User: What surface does this minibinder cover on its target, UPF0235 protein A2927_00495?

Target: MKLKVKIIPRAQQPGIEKMADASLKVRLKAVPEKGLANDELMAVLADYFKVSKSQIKIIGGFKARNKLIEIDGI

Starting binder: SEAEREEYEAQVREDTRDGLDSVGNLLKRDGKITQAEVDEIARIKAIPDVRAQRRAARRLFNKLRGRSKNADMQIEMTEEDFAAADAAEQ

The two are predicted to dock like this:
């Protein structure tokens, strides 16, 4: 499955919001510095979709707020 | 604050640079990009004027569109970022 995700870092109330276009807006506690938000994102998506982190790849937007995600097995 | 504004502007620049890299990498994975087009991505990333950089990126994306579903999704996301940045700077 391919999924567009927009990250909001430094959020006081972390959470996932499903958007009208089937994308996700993901509020993360992590600062926007490289790697930290992506690590939290992977954990949050794995729990949300009930998959392991190894099934999730960031295939675009690795350093950007808007990311293209691939999830295997769903 | 001035620090918050500078951080926002740095993130916008990173979104642009990463969007160009991501389009290029996605097309390269599919064998759908030429070396000349890879070189053009690098040239565009080096443009110092951010509005001119976004215009040049849009022109390249028009040429690259339609080659790969994944790259097209990345182009769409990156162009949305461009429109938001243009609006914020007016």
């Amino acid at each position: 499955m391919k999924l567009k995700v927009k990250i909001i870092p430094r959020a006081q109330q972390p959470g996932i919001e499903k958007m009208a276009d089937a994308s996700l807006k993901v509020r993360l506690k992590a600062v926007p510095e490289k790697g930290l938000a992506n690590d939290e994102l992977m954990a949050v998506l794995a729990d949300y979709f009930k998959v392991s982190k190894s099934q999730i790849k960031i295939i675009g937007g690795f350093k950007a707020r808007n990311k293209l995600i691939e999830i295997d097995g769903i | 604050s001035e620090a918050e504004r500078e951080e926002y502007e740095a993130q916008v620049r990173e979104d642009t640079r990463d969007g160009l890299d991501s389009v290029g990498n996605l097309l390269k994975r599919d064998g759908k990009i030429t070396q000349a087009e890879v070189d053009e991505i690098a040239r565009i990333k080096a443009i110092p004027d951010v509005r001119a950089q976004r215009r040049a990126a849009r022109r390249l994306f028009n040429k690259l569109r339609g080659r790969s579903k994944n790259a097209d999704m990345q182009i769409e996301m990156t162009e949305e970022d461009f429109a938001a940045a243009d609006a914020a700077e007016q």

Model: It covers a lysine-rich patch of strands and an adjoining loop. Binder helix 1 follows the target from Gly60 to Arg65, while helix 4 crosses target Lys2, Lys4, Asn66 and Leu68. All structures and outcomes here are computed predictions, not laboratory measurements. Each candidate makes swaps in the best binder so far, the template, and is compared with it.

User: How does Asp15Tyr+Ser22Thr+Leu26Val change affinity?

Model: Binder Asp15 touches target Ala64 and holds Arg65 by a salt bridge and a backbone hydrogen bond. Ser22 bonds to target Gly61's backbone, and Leu26 grazes target Ile59 and Leu68. The swaps lower predicted affinity sharply. No reliable complex emerges; losing the salt bridge may contribute, but the swaps cannot be separated.

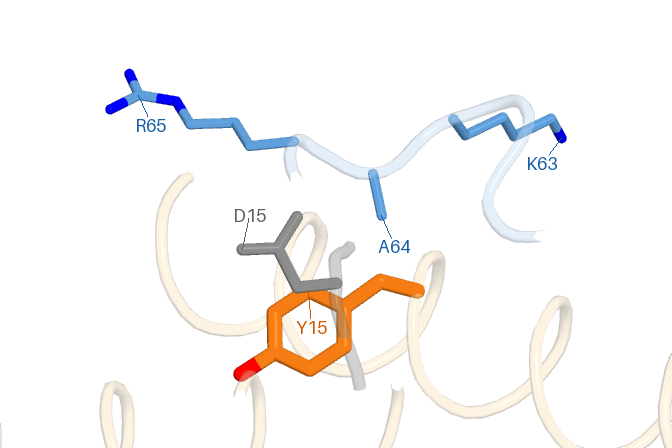
Asp15Tyr beside target Lys63, Ala64 and Arg65, with the old side chain gray, the new one orange and target residues blue. The close-ups each come from a single predicted structure, whose polar contacts are dashed; the discussion ignores those that don't recur across predictions.

User: With Lys69Glu, would the binder hold on more firmly?

Model: Lys69, in helix 4, has no lasting target contact. The predicted hold is far weaker, and the binder's placement becomes uncertain. Direct contacts do not explain this.

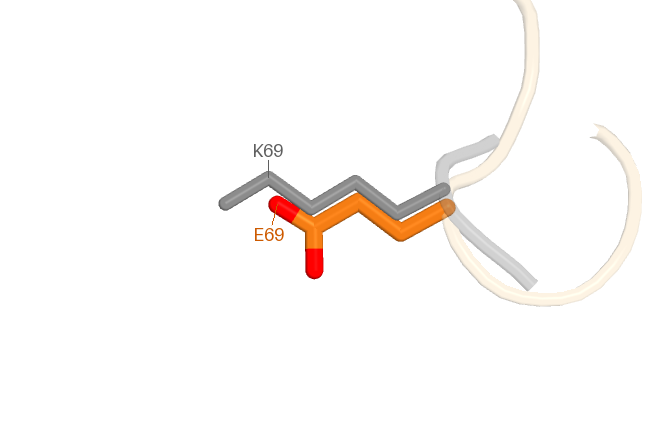
Lys69Glu overlaid on the template's pose, with no target residue close enough to draw.

User: Evaluate Asp15Gly+Met73Ile+Glu80Asp against the template.

Model: Asp15 pairs with target Arg65. In helix 4, Met73 rests on target Lys2, Lys4 and Leu68, and Glu80 brushes target Lys4. This candidate probably underperforms badly, with no clear docking. Glycine cannot form the salt bridge, and branched isoleucine may fit less well than flexible methionine.

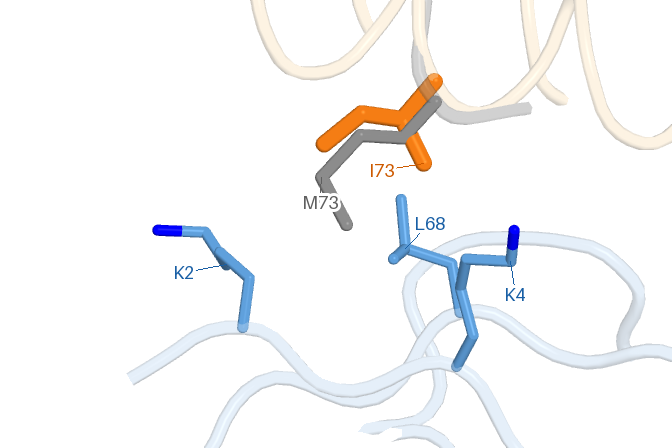
Met73Ile beside target Lys2, Lys4 and Leu68.

User: Describe the change in predicted affinity from Asn70Ala+Gln74Met+Asp86Glu.

Model: All lie in helix 4. Asn70 hydrogen-bonds to target Lys2 and touches Leu68, Gln74 covers target Gly60, and Asp86 has no steady partner. Predicted affinity rises, and this becomes the template. Ala70 rests against target Lys2, Met74 covers target Gly60, and Glu86 stays free. Methionine may suit the exposed surface at glycine, and alanine favors helices, but neither swap is isolated.

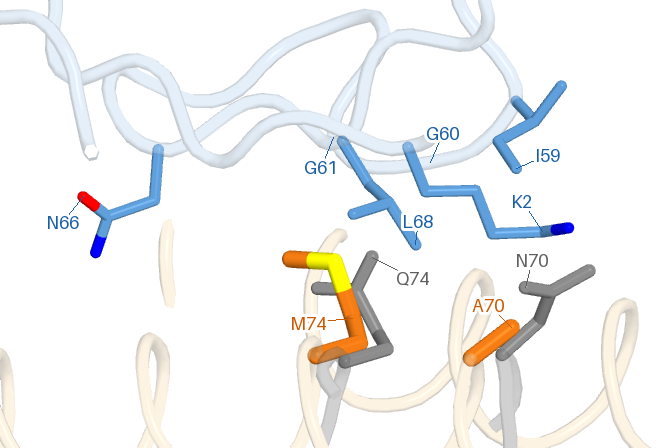
Gln74Met and Asn70Ala near target Lys2, Gly60 and Leu68.

User: Is Glu7Gln+Gln11Glu+Asp15Trp a gain-of-binding candidate?

Model: Along helix 1, Glu7 pairs with target Arg10, while Gln11 and Asp15 engage target Arg65. The candidate is predicted to lose binding. Gln7 and Glu11 make no steady contact, Trp15 only skims target Lys63 and Ala64, and binder Asp81 loses its bridge to target Lys6. The missing charge pairs are a likely cause.

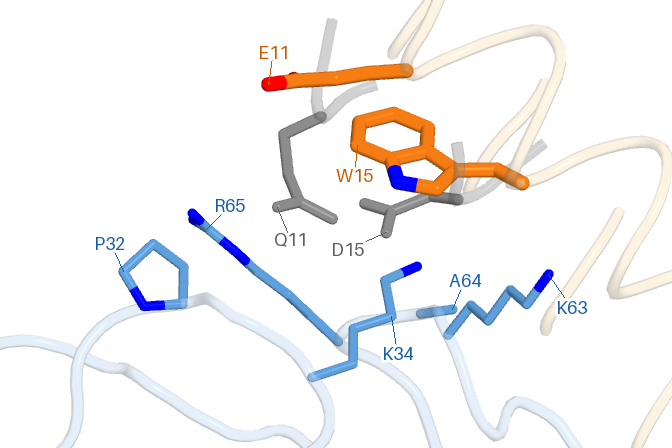
Asp15Trp and Gln11Glu near target Lys63, Ala64 and Arg65.

User: Tighter or looser after Tyr8Ser?

Model: Tyr8, in helix 1, has no regular target partner. Predicted binding is neither, really, so the template stays. Serine finds no partner either, suggesting the ring is dispensable.

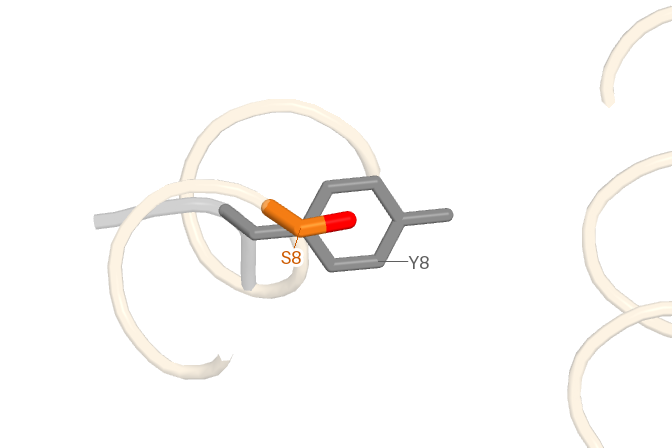
Tyr8Ser, with no target residue close enough to draw.

User: What does Asp81Glu do to affinity?

Model: Asp81, in helix 4, pairs with target Lys6 and hydrogen-bonds to Asn66. Predicted affinity is about unchanged, and the swap is not kept. Glu81 retains both interactions, leans on target Asn66 and adds a bridge to Arg65. The cost of ordering a longer side chain may offset those additions.

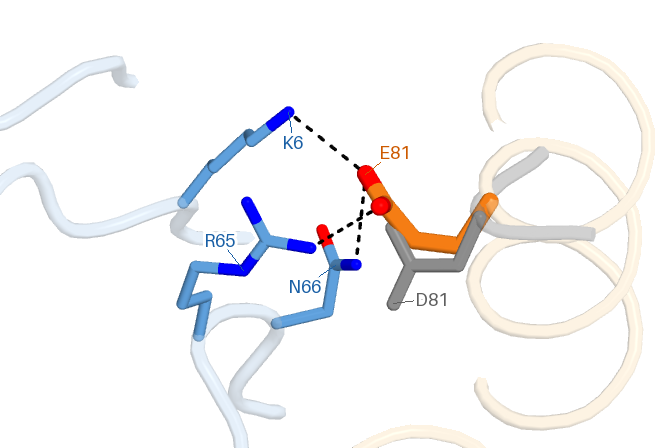
Asp81Glu beside target Lys6, Arg65 and Asn66.

User: Would Glu76Asp give a firmer hold?

Model: Glu76, in helix 4, forms a salt bridge with target Lys4. The modelled hold is about as firm as before, and the template stands. The shorter aspartate loses that bridge, which therefore seems to contribute little.

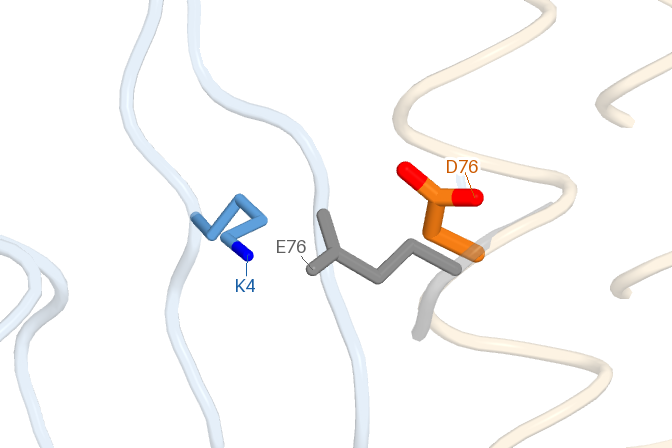
Glu76Asp beside target Lys4.

User: How does Glu7Leu+Leu26Asp+Glu76His compare with the template?

Model: The glutamates pair with target Arg10 and Lys4, and Leu26 lies against target Ile59. This probably underperforms by a wide margin. No dependable arrangement is found; placing a charge against nonpolar isoleucine while removing salt bridges could be responsible.

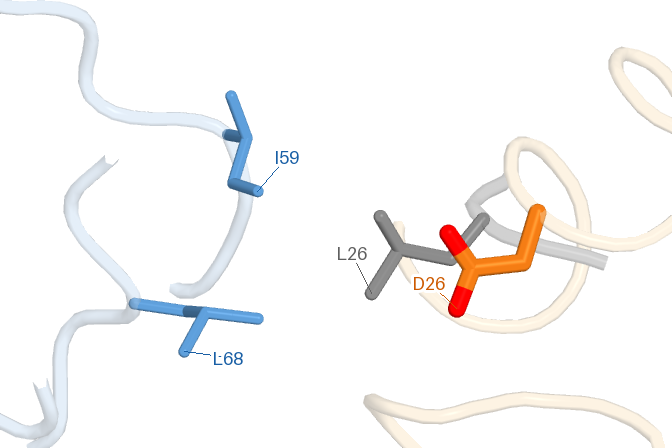
Leu26Asp overlaid on the template's pose, near target Ile59 and Leu68.

User: What happens to predicted affinity with Glu7Asp+Asp15Asn+Met73Tyr?

Model: Glu7 and Asp15 bridge to target Arg10 and Arg65, and Met73 spans target Lys2, Lys4 and Leu68. Predicted affinity falls steeply. Asp7 loses contact, Asn15 merely brushes target Ala64, and Tyr73 keeps only target Leu68. Binder Asp81 also releases target Lys6. Both helices appear to lose anchoring.

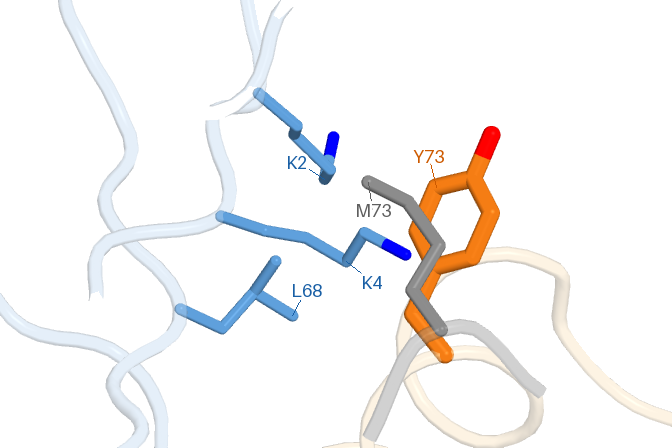
Met73Tyr beside target Lys2, Lys4 and Leu68.

User: Does Asp15Gln+Met74Thr+Glu76Lys count as a gain in binding?

Model: The original residues meet target Arg65, Gly60 and Lys4, respectively. No, a large loss is predicted, without a trustworthy bound structure. Glutamine lacks the charge, threonine lacks methionine's reach, and lysine may repel target Lys4; any could contribute.

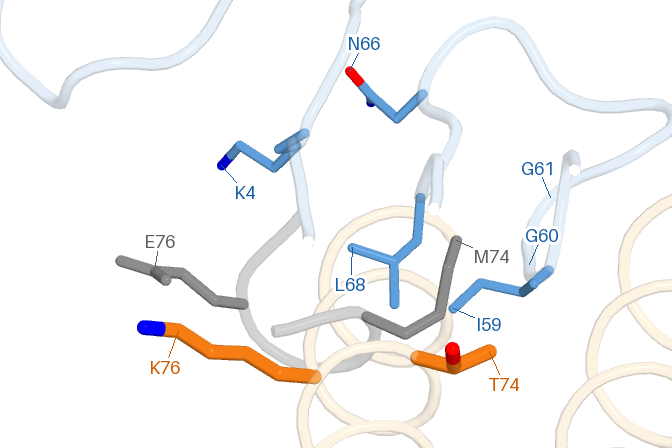
Met74Thr and Glu76Lys near target Lys4, Gly60 and Asn66.

User: Is binding tighter or looser with Asp18Asn?

Model: Asp18, in helix 1, lies along the target loop, hydrogen-bonding to the backbone of Gly61, Phe62 and Lys63. Predicted binding is much tighter, making this the template. Asn18 itself just rests on target Ala64. Elsewhere, binder Leu26 reaches target Gly60, Arg29 bonds to target Ile59's backbone, and Met74 meets target Lys67, although Asp15 loses its backbone bond and Ser22 leaves target Gly60. Removing a partly buried charge near backbone carbonyls may let the helices settle better.

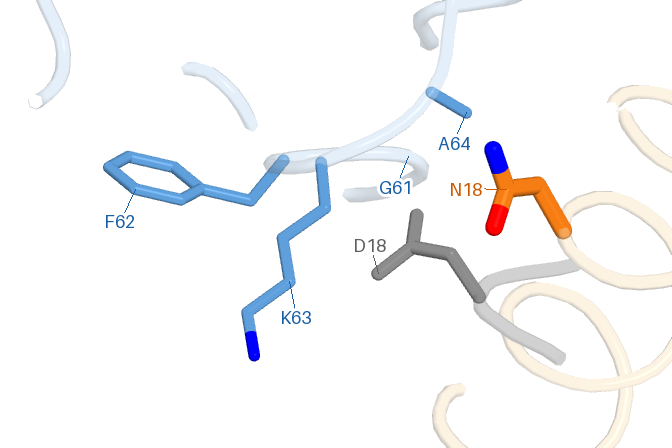
Asp18Asn beside target Gly61, Phe62, Lys63 and Ala64.

User: How does Gln11Glu+Ser22Ile+Leu26Thr affect affinity?

Model: Gln11 leans on target Arg65, Ser22 skims target Gly61 and Ala64, and Leu26 covers target Gly60. The swaps greatly lower expected affinity, leaving the docking unresolved. Isoleucine might crowd the loop, and threonine might cover less of the strand.

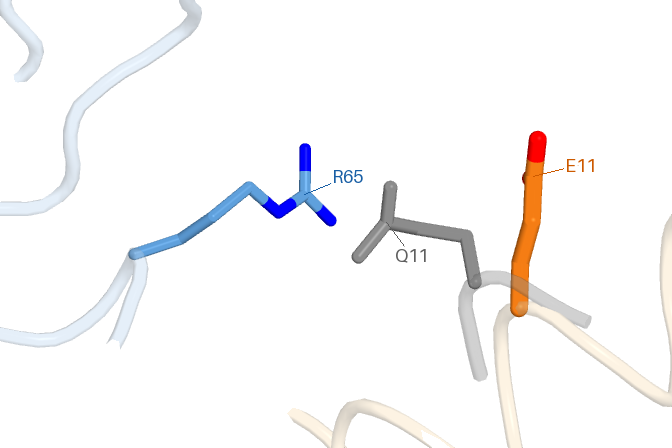
Gln11Glu overlaid on the template's pose, beside target Arg65.

User: Would Met73Asp+Met74Tyr+Met77Gln grip more firmly?

Model: These helix 4 methionines together cover target Lys2, Lys4, Gly60 and Asn66 through Leu68. No, the predicted grip is far less firm, with no convincing placement. Lysines have long hydrocarbon stems, which probably suit flexible, nonpolar methionine better than these more polar replacements.

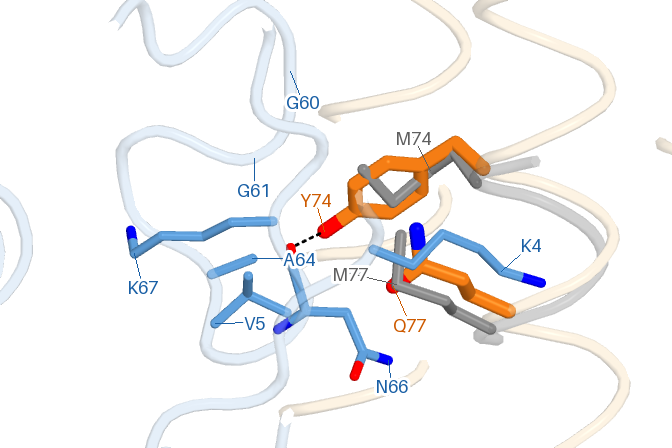
Met74Tyr and Met77Gln near target Lys4, Gly60, Asn66 and Lys67.

User: Weigh Gln11Glu+Met74Lys+Glu76Phe against the template.

Model: Gln11 touches target Arg65, Met74 nestles against target Gly60, Asn66 and Lys67, and Glu76 pairs with target Lys4. This probably fares far worse. Its contacts cannot be assigned, though a positive charge near target Lys67 is a plausible liability.

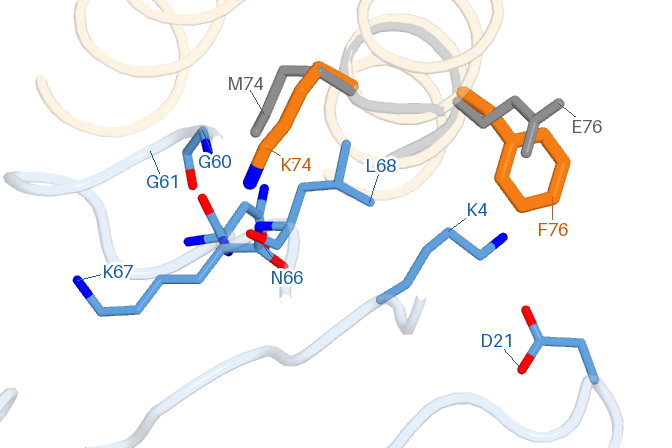
Met74Lys and Glu76Phe overlaid on the template's pose, near target Lys4, Gly60 and Lys67.

User: Describe the predicted effect of Asp15Gln alone.

Model: Asp15 forms the salt bridge with target Arg65. Predicted affinity falls sharply. Gln15 has no lasting contact, and binder Gln11 also leaves that arginine, although Met77 gains a backbone hydrogen bond to target Asn66. This single swap points to the charge pair as an anchor, consistent with every earlier candidate that replaces Asp15.

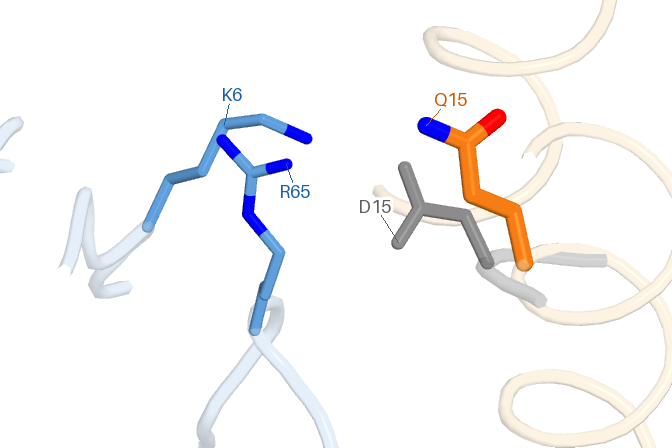
Asp15Gln near target Lys6 and Arg65.

User: Should Arg29Ile+Met77Trp+Asp81Tyr be considered a binding gain?

Model: Arg29 bonds to target Ile59's backbone, Met77 rests on target Lys4 and Asn66, and Asp81 engages target Lys6 and Asn66. No, the computed loss is large. No credible complex forms, perhaps because polar links disappear while bulky rings crowd the strands.

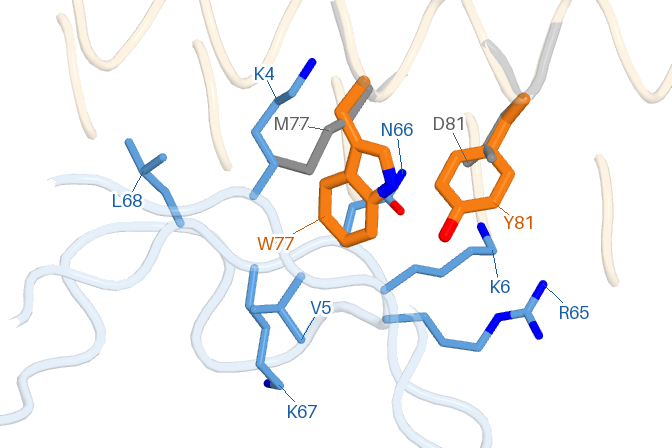
Met77Trp and Asp81Tyr overlaid on the template's pose, near target Lys4, Lys6 and Asn66.

User: Tighter or looser after Ala70Lys+Met73Ser+Met77Arg?

Model: Ala70 grazes target Leu68, and the methionines cover target Lys2, Lys4, Asn66 and Leu68. Modelled binding is much looser, and the binder's position is uncertain. Trading nonpolar coverage for positive charges probably suits this lysine-rich face poorly.

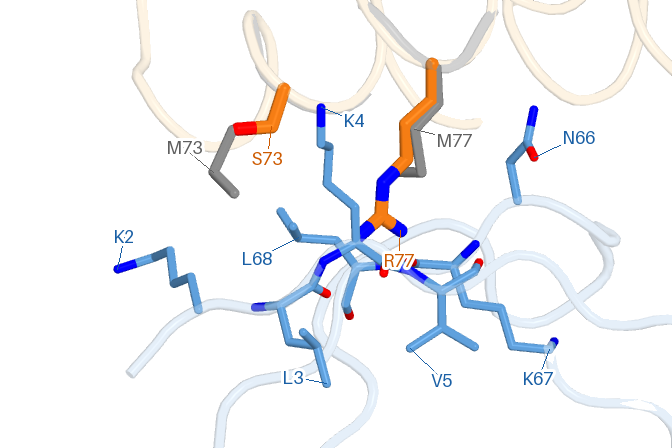
Met77Arg and Met73Ser overlaid on the template's pose, near target Lys2, Lys4, Asn66 and Leu68.

User: How does Arg5Glu+Tyr8Arg+Asn25Asp change affinity?

Model: None of these helix 1 residues steadily touches the target. The swaps raise predicted affinity and are kept. The replacements make no steady contact either, although binder Met77 gains a backbone hydrogen bond to target Asn66. A more negative binder might suit this basic surface, but Lys69Glu shows that is no general rule, so the cause remains unclear.

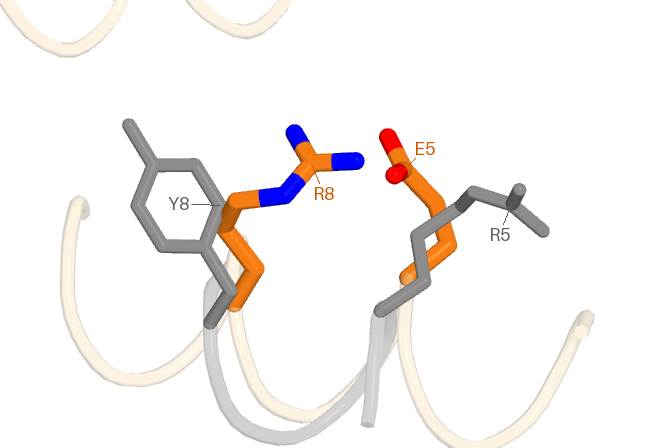
Arg5Glu and Tyr8Arg, with no target residue close enough to draw.

User: Which design comes out best overall?

Model: That last candidate, which carries Arg5Glu+Tyr8Arg+Asp18Asn+Asn25Asp+Asn70Ala+Gln74Met+Asp86Glu. Its predicted binding is far better than the starting binder's, and its interface is modelled with confidence.

Final binder: SEAEEEEREAQVREDTRNGLDSVGDLLKRDGKITQAEVDEIARIKAIPDVRAQRRAARRLFNKLRGRSKAADMMIEMTEEDFAAAEAAEQ

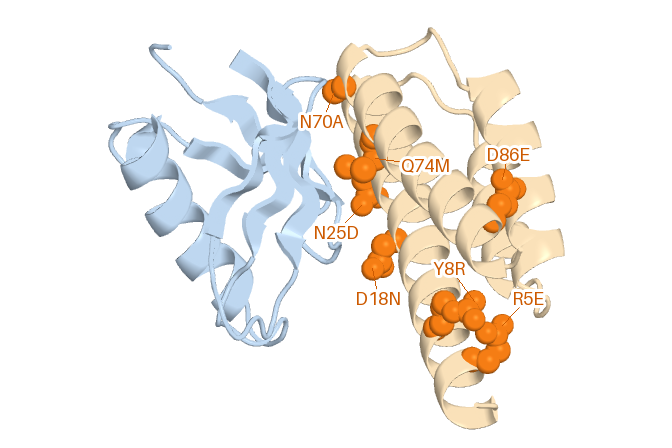
The final complex, with the target pale blue, the binder pale orange and side chains that differ from the start as orange spheres.

User: What does this target want from a binder?

Model: On helix 1, the predictions favor aspartate at 15, paired with target Arg65, and neutral asparagine at 18, which in the final design bonds to target Lys63's backbone and touches Ala64. Single swaps support both choices. Binder Gln11 and Leu26 add packing against target Arg65 and Gly60.

On helix 4, they favor flexible, nonpolar methionines at 73, 74 and 77 across the target's strands, though that evidence comes from combined swaps. Either acidic residue serves at 81, facing target Lys6 and Asn66, while the salt bridge from 76 looks optional.

The predictions argue against replacing Asp15, restoring aspartate at 18 or putting glutamate at 69. Less directly, they discourage polar residues at 26, and charged, short or bulky aromatic side chains in place of the three methionines.